# Computed effects of heavy- and light-chain changes on an antibody Fv against a MafI family immunity protein

Target, a MafI family immunity protein: MDHKTFRKLALGILEDLKPTYPEDRLIDAEIMITHGESKIALENICSNIHEFDISISRKLFDSIKELGSILNLNPSDWQDIEHLVKKD

Starting antibody Fv, with H: (VH) and L: (VL) each numbered sequentially from its first residue: VH: EVQLVESGGGLVQPGRSLTLSCGASGFTFSDYYMHWVRQAPGKGLEWVSGINDGGSNTGYADSVKGRFIISRDNAKNSLYLHMRSLTAEDTALYYCAKGDFSDSPFWAYLLYWGQGTLVTVSS VL: QSVLTQPPSVSAAPGQKVAISCSGSTSQIGGRAVSWYQQFPGTAPKLLLYDDNKRASGIPDRFSGSKSGTSATLGITGLQTGDEAVYFCSTLIIVLQRLLFGGGTKLTVL

Backbone model:
């Protein structure tokens, strides 16, 4: 994956989370991603979405799944939050 | 050649509204994050607001939150700042700035700046 | 704490060197890339350095940057009278679209 495509996917996830996700954890996730710790950052995002029962869009879930697959996350990380996808 | 041209500044009374514009050329405007930064006479730089490439994510300084609205029209290569409830503390030269990203990992900075448009808020 | 800390002024003779510091918290500087901007009187700021230590296009290598802990430093060697300007450090939180600036350091070359 080229740098621009990765950046757009990663920032898209963070920006879609901004209205509902804790701001300090969002800031920490950005720091981790910009320091090459994207796998850990995305694992934390999935865990926090689950712990706080954050409602997410289909688009956001699909972005998390796409980036998670690229980063070799355990599929259960995003599977455990699929029930939080908004129904449309 | 990249150009950012601000306009819409002027003298206004406290409590009034003003809309600033920034016309962009020389690059694909819709690919870039944009910012407004202001500088009061004799003072340092103060970030005012920022907007992502699609316009879906915006940020505001605490001093302007709830009073200013940033927007963009990617079809017109234009950035806007809608300012309401102006006070003397909003008197400043307002710069339009083009953001950019470094390569891997990505970090952000303000690559190009306009020349600014002056807003004076005075009774 | 909402503003990065810079000395208000520094000075040195032509040909000498200076260092301009920029300090903040771990979340403001330690975990982020620092940018530096140069502003001459009556003109817009110009990008000088980005990513802590990378020079913008056309910036000579006598301008350098470094960062240690929560402090960043702009170094200028071989000072010239044309370097008299105000220098601002900055960090950007991308997801918040939030930019922080230092208060600016006025460089005088005597």
């Amino acid at each position: 994956m080229d740098h621009k495509t990765f950046r757009k996917l990663a920032l898209g996830i963070l920006e879609d989370l901004k209205p509902t996700y804790p701001e300090d954890r969002l800031i920490d996730a950005e720091i981790m991603i910009t320091h090459g710790e994207s796998k850990i950052a995305l694992e934390n995002i999935c865990s926090n979405i689950h712990e706080f029962d954050i409602s997410i869009s289909r688009k956001l879930f699909d972005s998390i799944k796409e980036l998670g697959s690229i980063l070799n996350l355990n599929p259960s990380d995003w599977q455990d939050i699929e029930h939080l996808v908004k129904k449309d | 050649e990249v150009q950012l041209v601000e306009s819409g500044g002027g003298l206004v009374q406290p409590g009034r509204s003003l809309t600033l514009s920034c016309g962009a050329s020389g690059f694909t405007f819709s690919d870039y994050y944009m910012h407004w930064v202001r500088q009061a006479p004799g003072k340092g730089l103060e970030w005012v607001s920022g907007i992502n490439d699609g316009g879906s994510n915006t940020g505001y300084a605490d001093s302007v939150k709830g009073r200013f609205i940033i927007s963009r029209d990617n079809a017109k290569n234009s950035l806007y700042l809608h300012m309401r409830s102006l006070t003397a503390e909003d008197t400043a030269l307002y710069y339009c700035a083009k953001g950019d990203f470094s390569d891997s990992p990505f970090w952000a900075y303000l690559l190009y700046w306009g020349q600014g448009t002056l807003v004076t808020v005075s009774s | 704490q909402s503003v990065l800390t810079q000395p208000p002024s520094v000075s040195a003779a032509p040909g000498q060197k200076v260092a301009i510091s920029c300090s903040g918290s771990t979340s403001q500087i330690g975990g982020r890339a620092v940018s530096w901007y140069q502003q001459f009187p009556g003109t817009a700021p110009k990008l000088l350095l980005y990513d802590d230590n990378k020079r913008a296009s056309g910036i000579p290598d006598r301008f350098s940057g470094s960062k240690s802990g929560t402090s960043a430093t702009l170094g200028i060697t071989g000072l010239q009278t044309g370097d008299e300007a105000v220098y601002f450090c900055s960090t950007l939180i991308i997801v918040l679209q939030r930019l922080l600036f230092g208060g600016g350091t006025k460089l005088t070359v005597l």

All structures, contacts and effects on binding reported here were computed, the effects being judged from how a structure prediction model rated each interface; none was measured.

## F to E at position H:101

With F to E at position H:101, the binder was predicted to grip the target worse than the starting design, which was the first running best. H:F101 had packed against target R7 and L11, whereas H:E101 made only slight contact with target K4. A new salt bridge from L:R98 to target E23 did not offset this in the prediction. A charged side chain probably cannot replace an aromatic one beside L11. The starting design was kept.

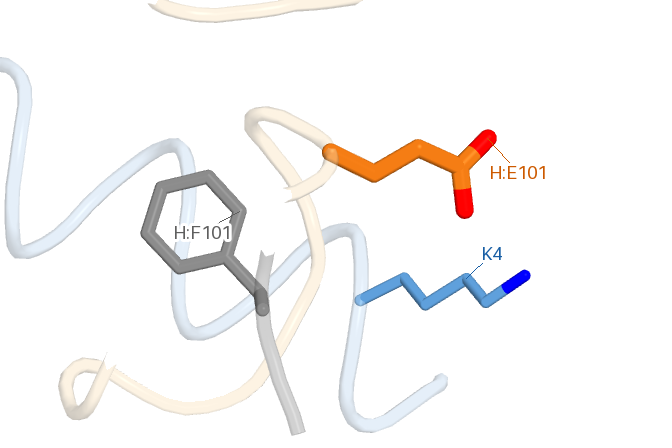
Close-up of F to E at position H:101, with the old side chain in gray, the new one in orange and target residue K4 in blue; the old binder is laid onto the new pose. Each close-up shows one of several predicted models, with close polar atoms joined by dashes; a bond that most other predictions lack is treated as absent in the text.

## F to L at position H:106 and L to Q at position L:96

F to L at H:106 with L to Q at L:96 vs. the running best: much weaker, by prediction. H:F106 had packed on target F6, R7, L11, I33 and T34; H:L106 kept only R7 and L11. L:Q96 held its packing on target I27 and exchanged packing on E23 for a hydrogen bond. The smaller, non-aromatic side chain at H:106 may have covered too little nonpolar surface, but the two changes were not separated. The running best stayed as it was.

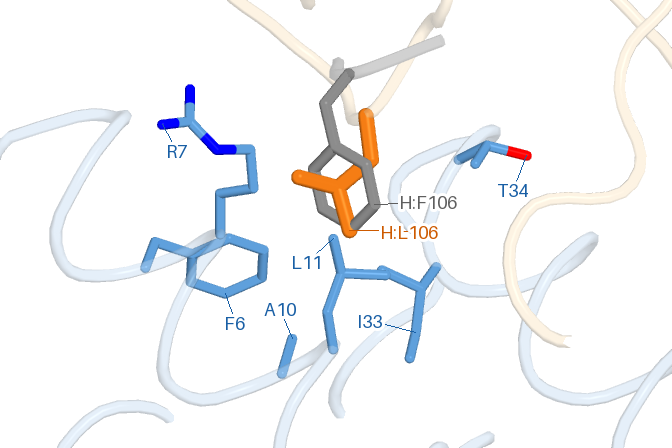
Close-up of F to L at position H:106, with target residues F6, R7, A10, L11, I33 and T34.

## P to W at position H:105 and L to D at position L:96

As for P to W at H:105 with L to D at L:96, the mutant was predicted to bind far worse than the running best. H:P105 had packed on target T34, while H:W105 packed on H3, F6 and R7 instead. L:L96 had packed on target E23 and I27; L:D96 lost both contacts and placed a negative charge near E23. That like-charge approach is a plausible part of the penalty, though the share of each change is unknown. Neither was carried forward.

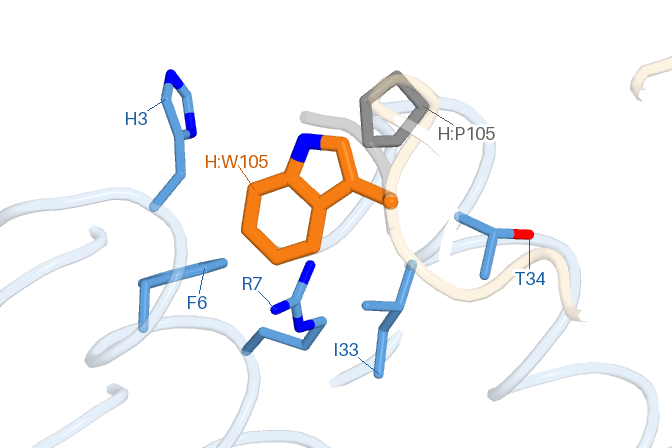
Close-up of P to W at position H:105, with target residues H3, F6, R7, I33 and T34.

## R to A at position L:32 and I to V at position L:93

The effect of R to A at L:32 with I to V at L:93 on predicted target engagement was a reduction relative to the running best. L:R32 had formed a salt bridge with target E30 and packed on I31, and L:A32 held neither contact steadily. L:V93 touched target I27 and E30 as lightly as L:I93 had. The small alanine probably left I31 uncovered, but the pair does not prove that L:32 was responsible. The starting design remained the running best.

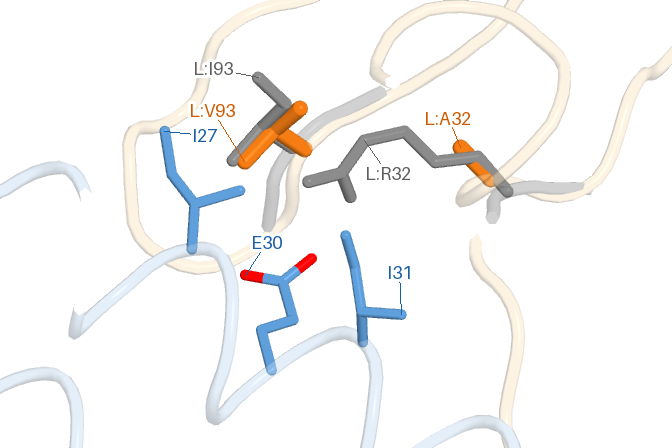
Close-up of R to A at position L:32 and I to V at position L:93, with target residues I27, E30 and I31.

## Y to D at position H:33

With Y to D at position H:33, the binder was predicted to grip the target better than the running best. The contacts do not readily explain this: H:Y33 had a hydrogen bond to target E15, and H:D33 had no steady target contact. Elsewhere, the side chain of H:W107 gained a hydrogen bond to the backbone of target T34. The H:D33 mutant became the new running best.

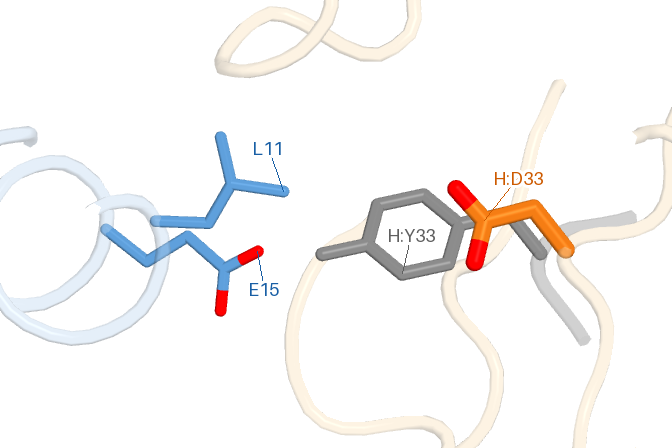
Close-up of Y to D at position H:33, with target residues L11 and E15.

## D to W at position H:31 and N to E at position H:57

D to W at H:31 with N to E at H:57 vs. the running best: much weaker, by prediction. H:D31 had formed a salt bridge with target K4, and H:N57 had packed on E15 and hydrogen-bonded to K18. The mutant's placement was too uncertain for its new contacts to be read. Tryptophan has no charge with which to pair with K4, which may have contributed, but the changes were not tested apart. H:D31 and H:N57 were retained.

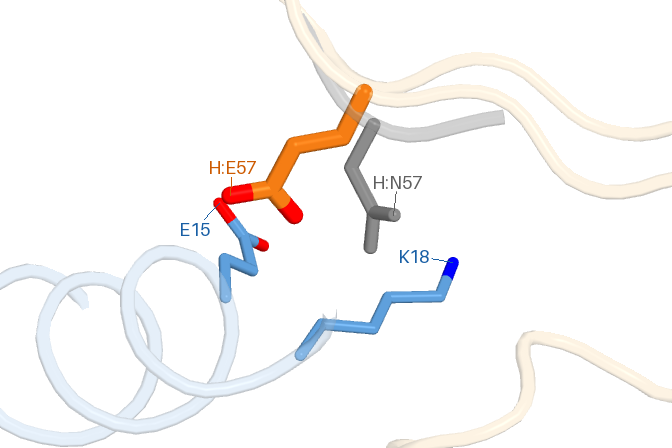
Close-up of N to E at position H:57, with target residues E15 and K18; the mutant is laid onto the earlier design's pose.

## N to H at position H:57 and S to G at position H:104

As for N to H at H:57 with S to G at H:104, the mutant was predicted to bind far worse than the running best. H:H57 still packed on target E15 but lost the hydrogen bond that H:N57 had made to K18. Position H:104 made slight contact with target H3 before and after. H:W107 also lost a hydrogen bond to T34, and L:V95 lost a backbone hydrogen bond to K18. The loss of polar contacts probably mattered, without showing which change caused it. The running best stood.

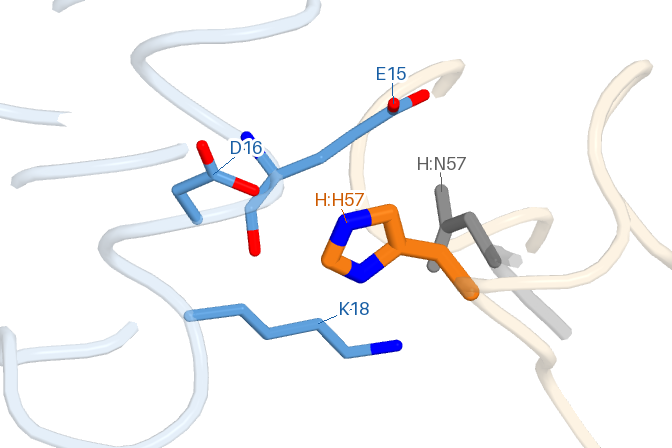
Close-up of N to H at position H:57, with target residues E15, D16 and K18.

## W to S at position H:107 and R to L at position L:32

The effect of W to S at H:107 with R to L at L:32 on predicted target engagement was an improvement relative to the running best. H:W107 had packed on target T34 and hydrogen-bonded to it, but H:S107 had no steady contact. L:L32 gave up the salt bridge of L:R32 with target E30 and kept the packing on I31. L:L96 also came to pack on K18. Leucine's nonpolar side chain plausibly suits I31, but the contacts do not explain the whole gain or assign it to either change. Both were carried into the new running best.

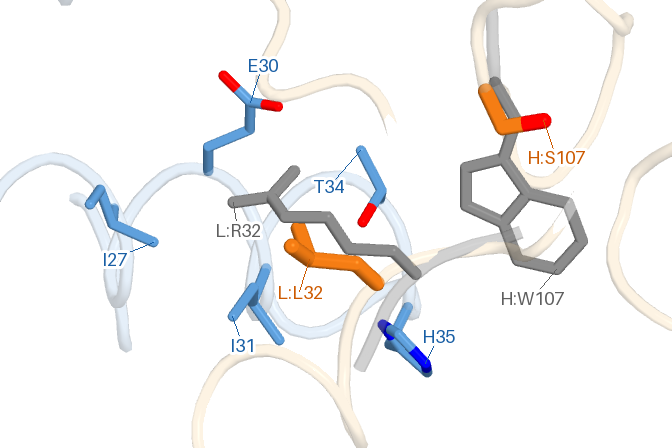
Close-up of W to S at position H:107 and R to L at position L:32, with target residues I27, E30, I31, T34 and H35.

## D to E at position H:103

With D to E at position H:103, the binder was predicted to grip the target about as well as the running best. H:D103 had only brushed target H3; in the mutant, the backbone of H:E103 formed a hydrogen bond to H3. Both side chains are acidic, which may be why little changed. H:D103 was kept.

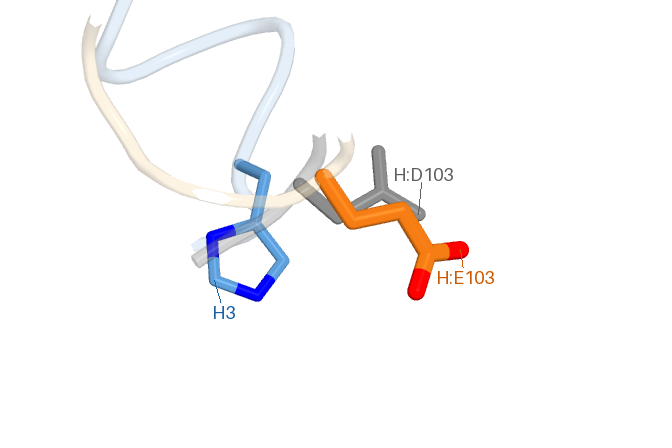
Close-up of D to E at position H:103, with target residue H3.

## T to E at position H:58

T to E at position H:58 vs. the running best: equivalent, by prediction. The contact with target K18 came from the binder's backbone at H:58, and that hydrogen bond was present with either residue. Since the side chain had no listed role, its replacement probably had little to disturb. The running best kept H:T58.

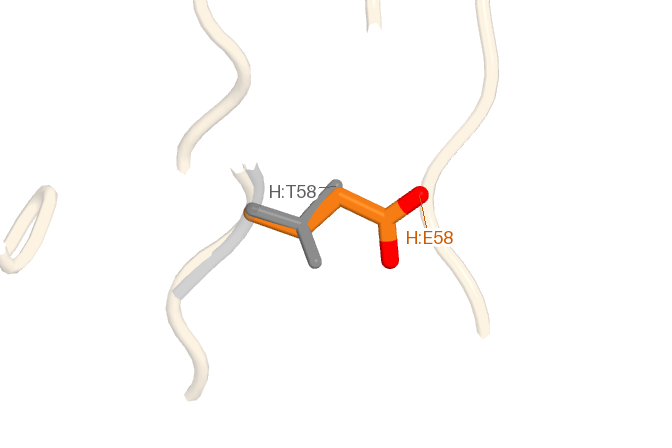
Close-up of T to E at position H:58; no target residue is close enough to be drawn.

## T to K at position H:58 and L to V at position L:96

As for T to K at H:58 with L to V at L:96, the mutant was predicted to bind worse than the running best. H:K58 preserved the backbone hydrogen bond to target K18. L:L96 had packed on K18, E23 and I27, and L:V96 lost K18. H:F106 also lost its packing on T34, and L:V95 its backbone hydrogen bond to K18. Valine's smaller side chain may have reached less of the target, but a contribution from H:K58 cannot be excluded. Neither change was adopted.

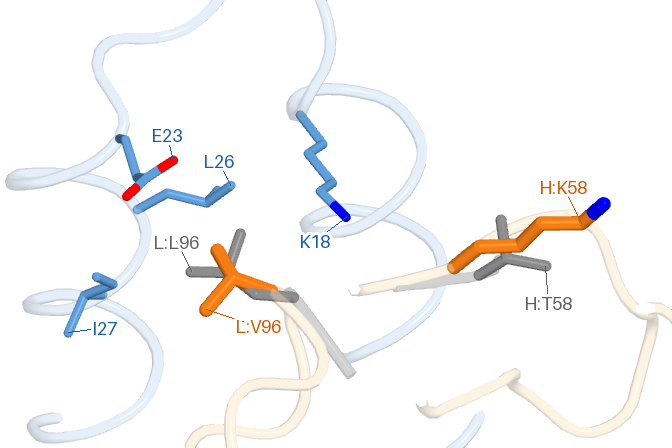
Close-up of T to K at position H:58 and L to V at position L:96, with target residues K18, E23, L26 and I27.

## N to E at position H:52 and F to I at position H:101

The effect of N to E at H:52 with F to I at H:101 on predicted target engagement was a large reduction relative to the running best. H:N52 had hydrogen-bonded to target E15, whereas H:E52 brought a second negative charge close to it. H:I101 kept the packing of H:F101 on R7 but lost L11. Charge repulsion and the lost aromatic side chain are both reasonable explanations, and the pair does not separate them. The running best was unchanged.

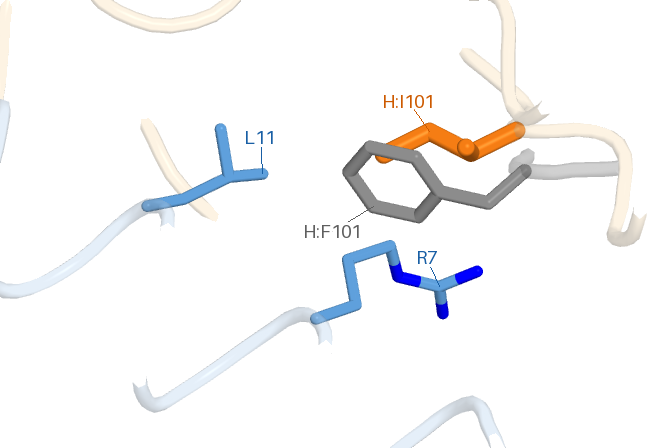
Close-up of F to I at position H:101, with target residues R7 and L11.

## S to E at position H:102 and L to W at position L:96

With S to E at H:102 and L to W at L:96, the binder was predicted to grip the target far worse than the running best. H:S102 had touched target R7 lightly; H:E102 had no steady contact. L:W96 kept the packing of L:L96 on K18, E23 and I27 and added L26. H:P105 lost T34, but other contacts were gained, so the contact changes do not account for so large a drop. Both original residues were retained.

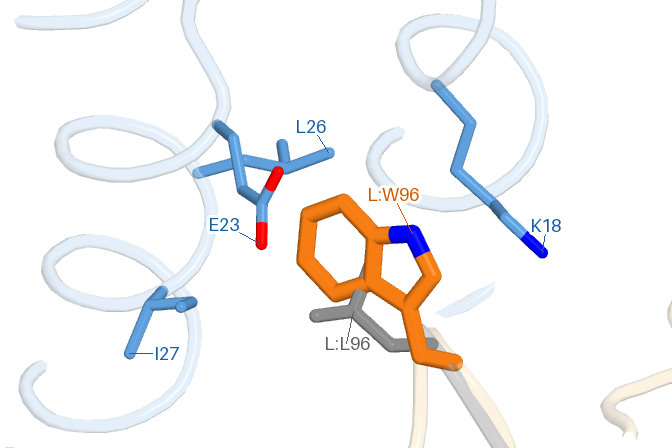
Close-up of L to W at position L:96, with target residues K18, E23, L26 and I27.

## F to Y at position H:101 and I to L at position L:93

F to Y at H:101 with I to L at L:93 vs. the running best: much weaker, by prediction. H:Y101 kept the packing of H:F101 on target R7 but lost L11. L:L93 packed on I27, as L:I93 had, and also on E30. H:F106 lost L11 as well. Tyrosine's added polarity may fit poorly beside L11, although L:L93 could have contributed. Neither change was kept.

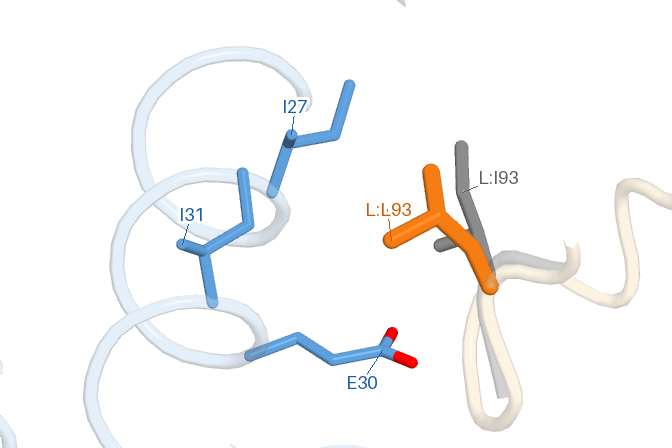
Close-up of I to L at position L:93, with target residues I27, E30 and I31.

## I to Y at position L:93

As for I to Y at position L:93, the mutant was predicted to bind far worse than the running best. L:Y93 packed on target I27, as L:I93 had, and added E30. Around it, however, H:P105 lost T34, H:F106 lost L11 and L:L32 lost I31. The bulkier tyrosine may have disturbed these neighboring contacts. L:I93 stayed.

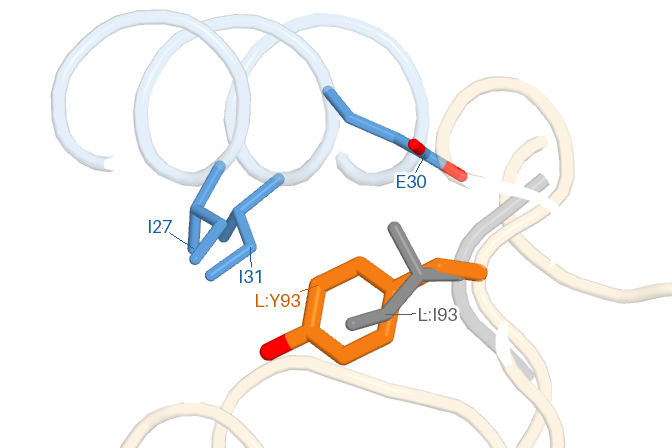
Close-up of I to Y at position L:93, with target residues I27, E30 and I31.

## D to Y at position H:103 and R to K at position L:98

The effect of D to Y at H:103 with R to K at L:98 on predicted target engagement was a large reduction relative to the running best. H:D103 had only brushed target H3, while H:Y103 packed on K8, L11 and E15 and hydrogen-bonded to E15. Meanwhile, H:F101 lost both R7 and L11, and L:K98 lost the salt bridge of L:R98 with E23. The large new side chain may have displaced H:F101, but the changes were not isolated. The running best was retained.

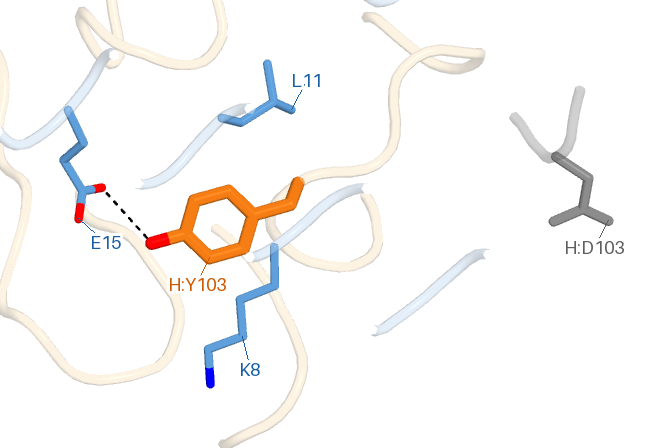
Close-up of D to Y at position H:103, with target residues K8, L11 and E15; the old binder is laid onto the new pose.

## D to E at position H:53

With D to E at position H:53, the binder was predicted to grip the target about as well as the running best. H:D53 and H:E53 each formed a salt bridge with target K8. The shared negative charge plausibly explains the equivalence. H:D53 was kept.

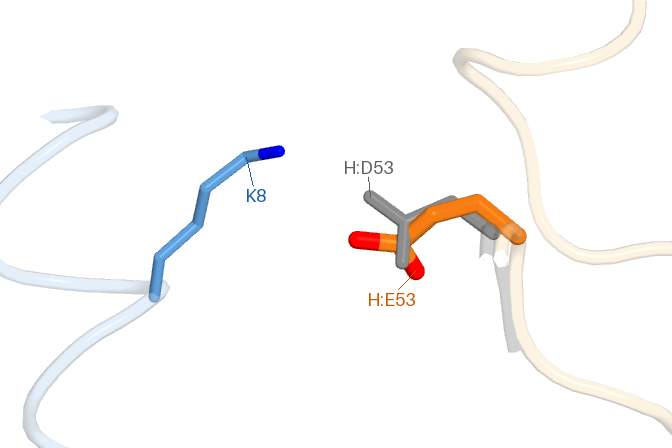
Close-up of D to E at position H:53, with target residue K8.

## F to L at position H:101

F to L at position H:101 vs. the running best: much weaker, by prediction. H:F101 had packed on target R7 and L11, and H:L101 had no steady contact. H:N52 lost its hydrogen bond to E15, H:P105 lost T34 and H:F106 lost L11. Leucine is nonpolar but not aromatic, which suggests that hydrophobicity alone was insufficient here. H:F101 was retained.

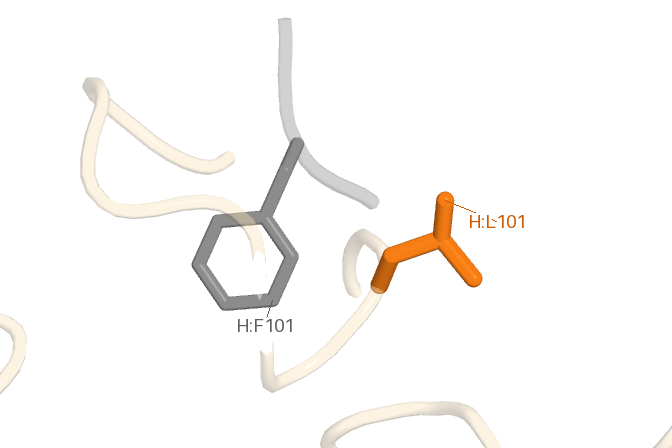
Close-up of F to L at position H:101; the old binder is laid onto the new pose, and no target residue is close enough to be drawn.

## Final design

The overall best design combined H:D33, H:S107 and L:L32, and was predicted to bind far better than the starting design.

Final antibody Fv, VH and VL: VH: EVQLVESGGGLVQPGRSLTLSCGASGFTFSDYDMHWVRQAPGKGLEWVSGINDGGSNTGYADSVKGRFIISRDNAKNSLYLHMRSLTAEDTALYYCAKGDFSDSPFSAYLLYWGQGTLVTVSS VL: QSVLTQPPSVSAAPGQKVAISCSGSTSQIGGLAVSWYQQFPGTAPKLLLYDDNKRASGIPDRFSGSKSGTSATLGITGLQTGDEAVYFCSTLIIVLQRLLFGGGTKLTVL

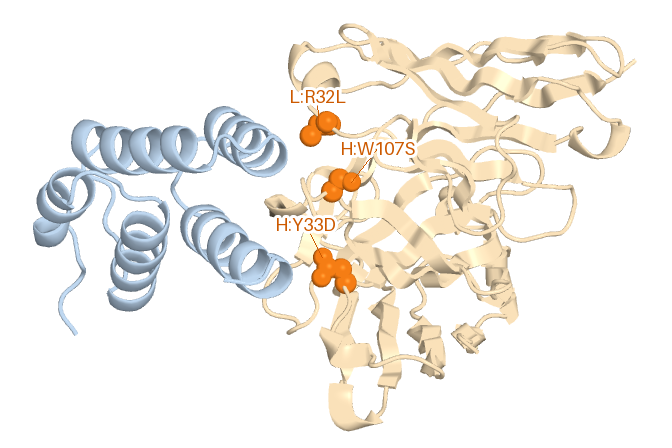
The whole final complex, with the target in pale blue, the binder in pale orange and the side chains that differ from the start as orange spheres.

## What this target wants from a binder

The predictions favor an aromatic, nonpolar core from the heavy chain. H:F101 is the best-supported position: glutamate and leucine each lowered predicted binding when tested alone, and isoleucine and tyrosine did so in pairs. H:F106 covers F6, R7, L11, I33 and T34, and leucine there fared badly, though only alongside another change.

Around that core, the predictions favor acidic residues facing the target's lysines: H:D31 toward K4 and H:D53 toward K8, where glutamate served equally well. Asparagine at H:52 and H:57 suits the polar surface at E15 and K18, although its replacements were tested only in pairs. At H:58 the backbone makes the contact, and glutamate was tolerated.

From the light chain, the predictions favor aliphatic residues: leucine at L:32 against I31, isoleucine at L:93 against I27, and leucine at L:96 across K18, E23 and I27. Tyrosine at L:93 was clearly unfavorable; all four replacements at L:96 accompanied losses, but never alone. L:R98 offers E23 a positive charge, and its lysine replacement was likewise not isolated.

Negative charge close to E15 or E23 is best avoided, as is added bulk at L:93. These remain tendencies: H:D33 helped without a steady contact of its own, a reminder that contacts alone do not explain every prediction.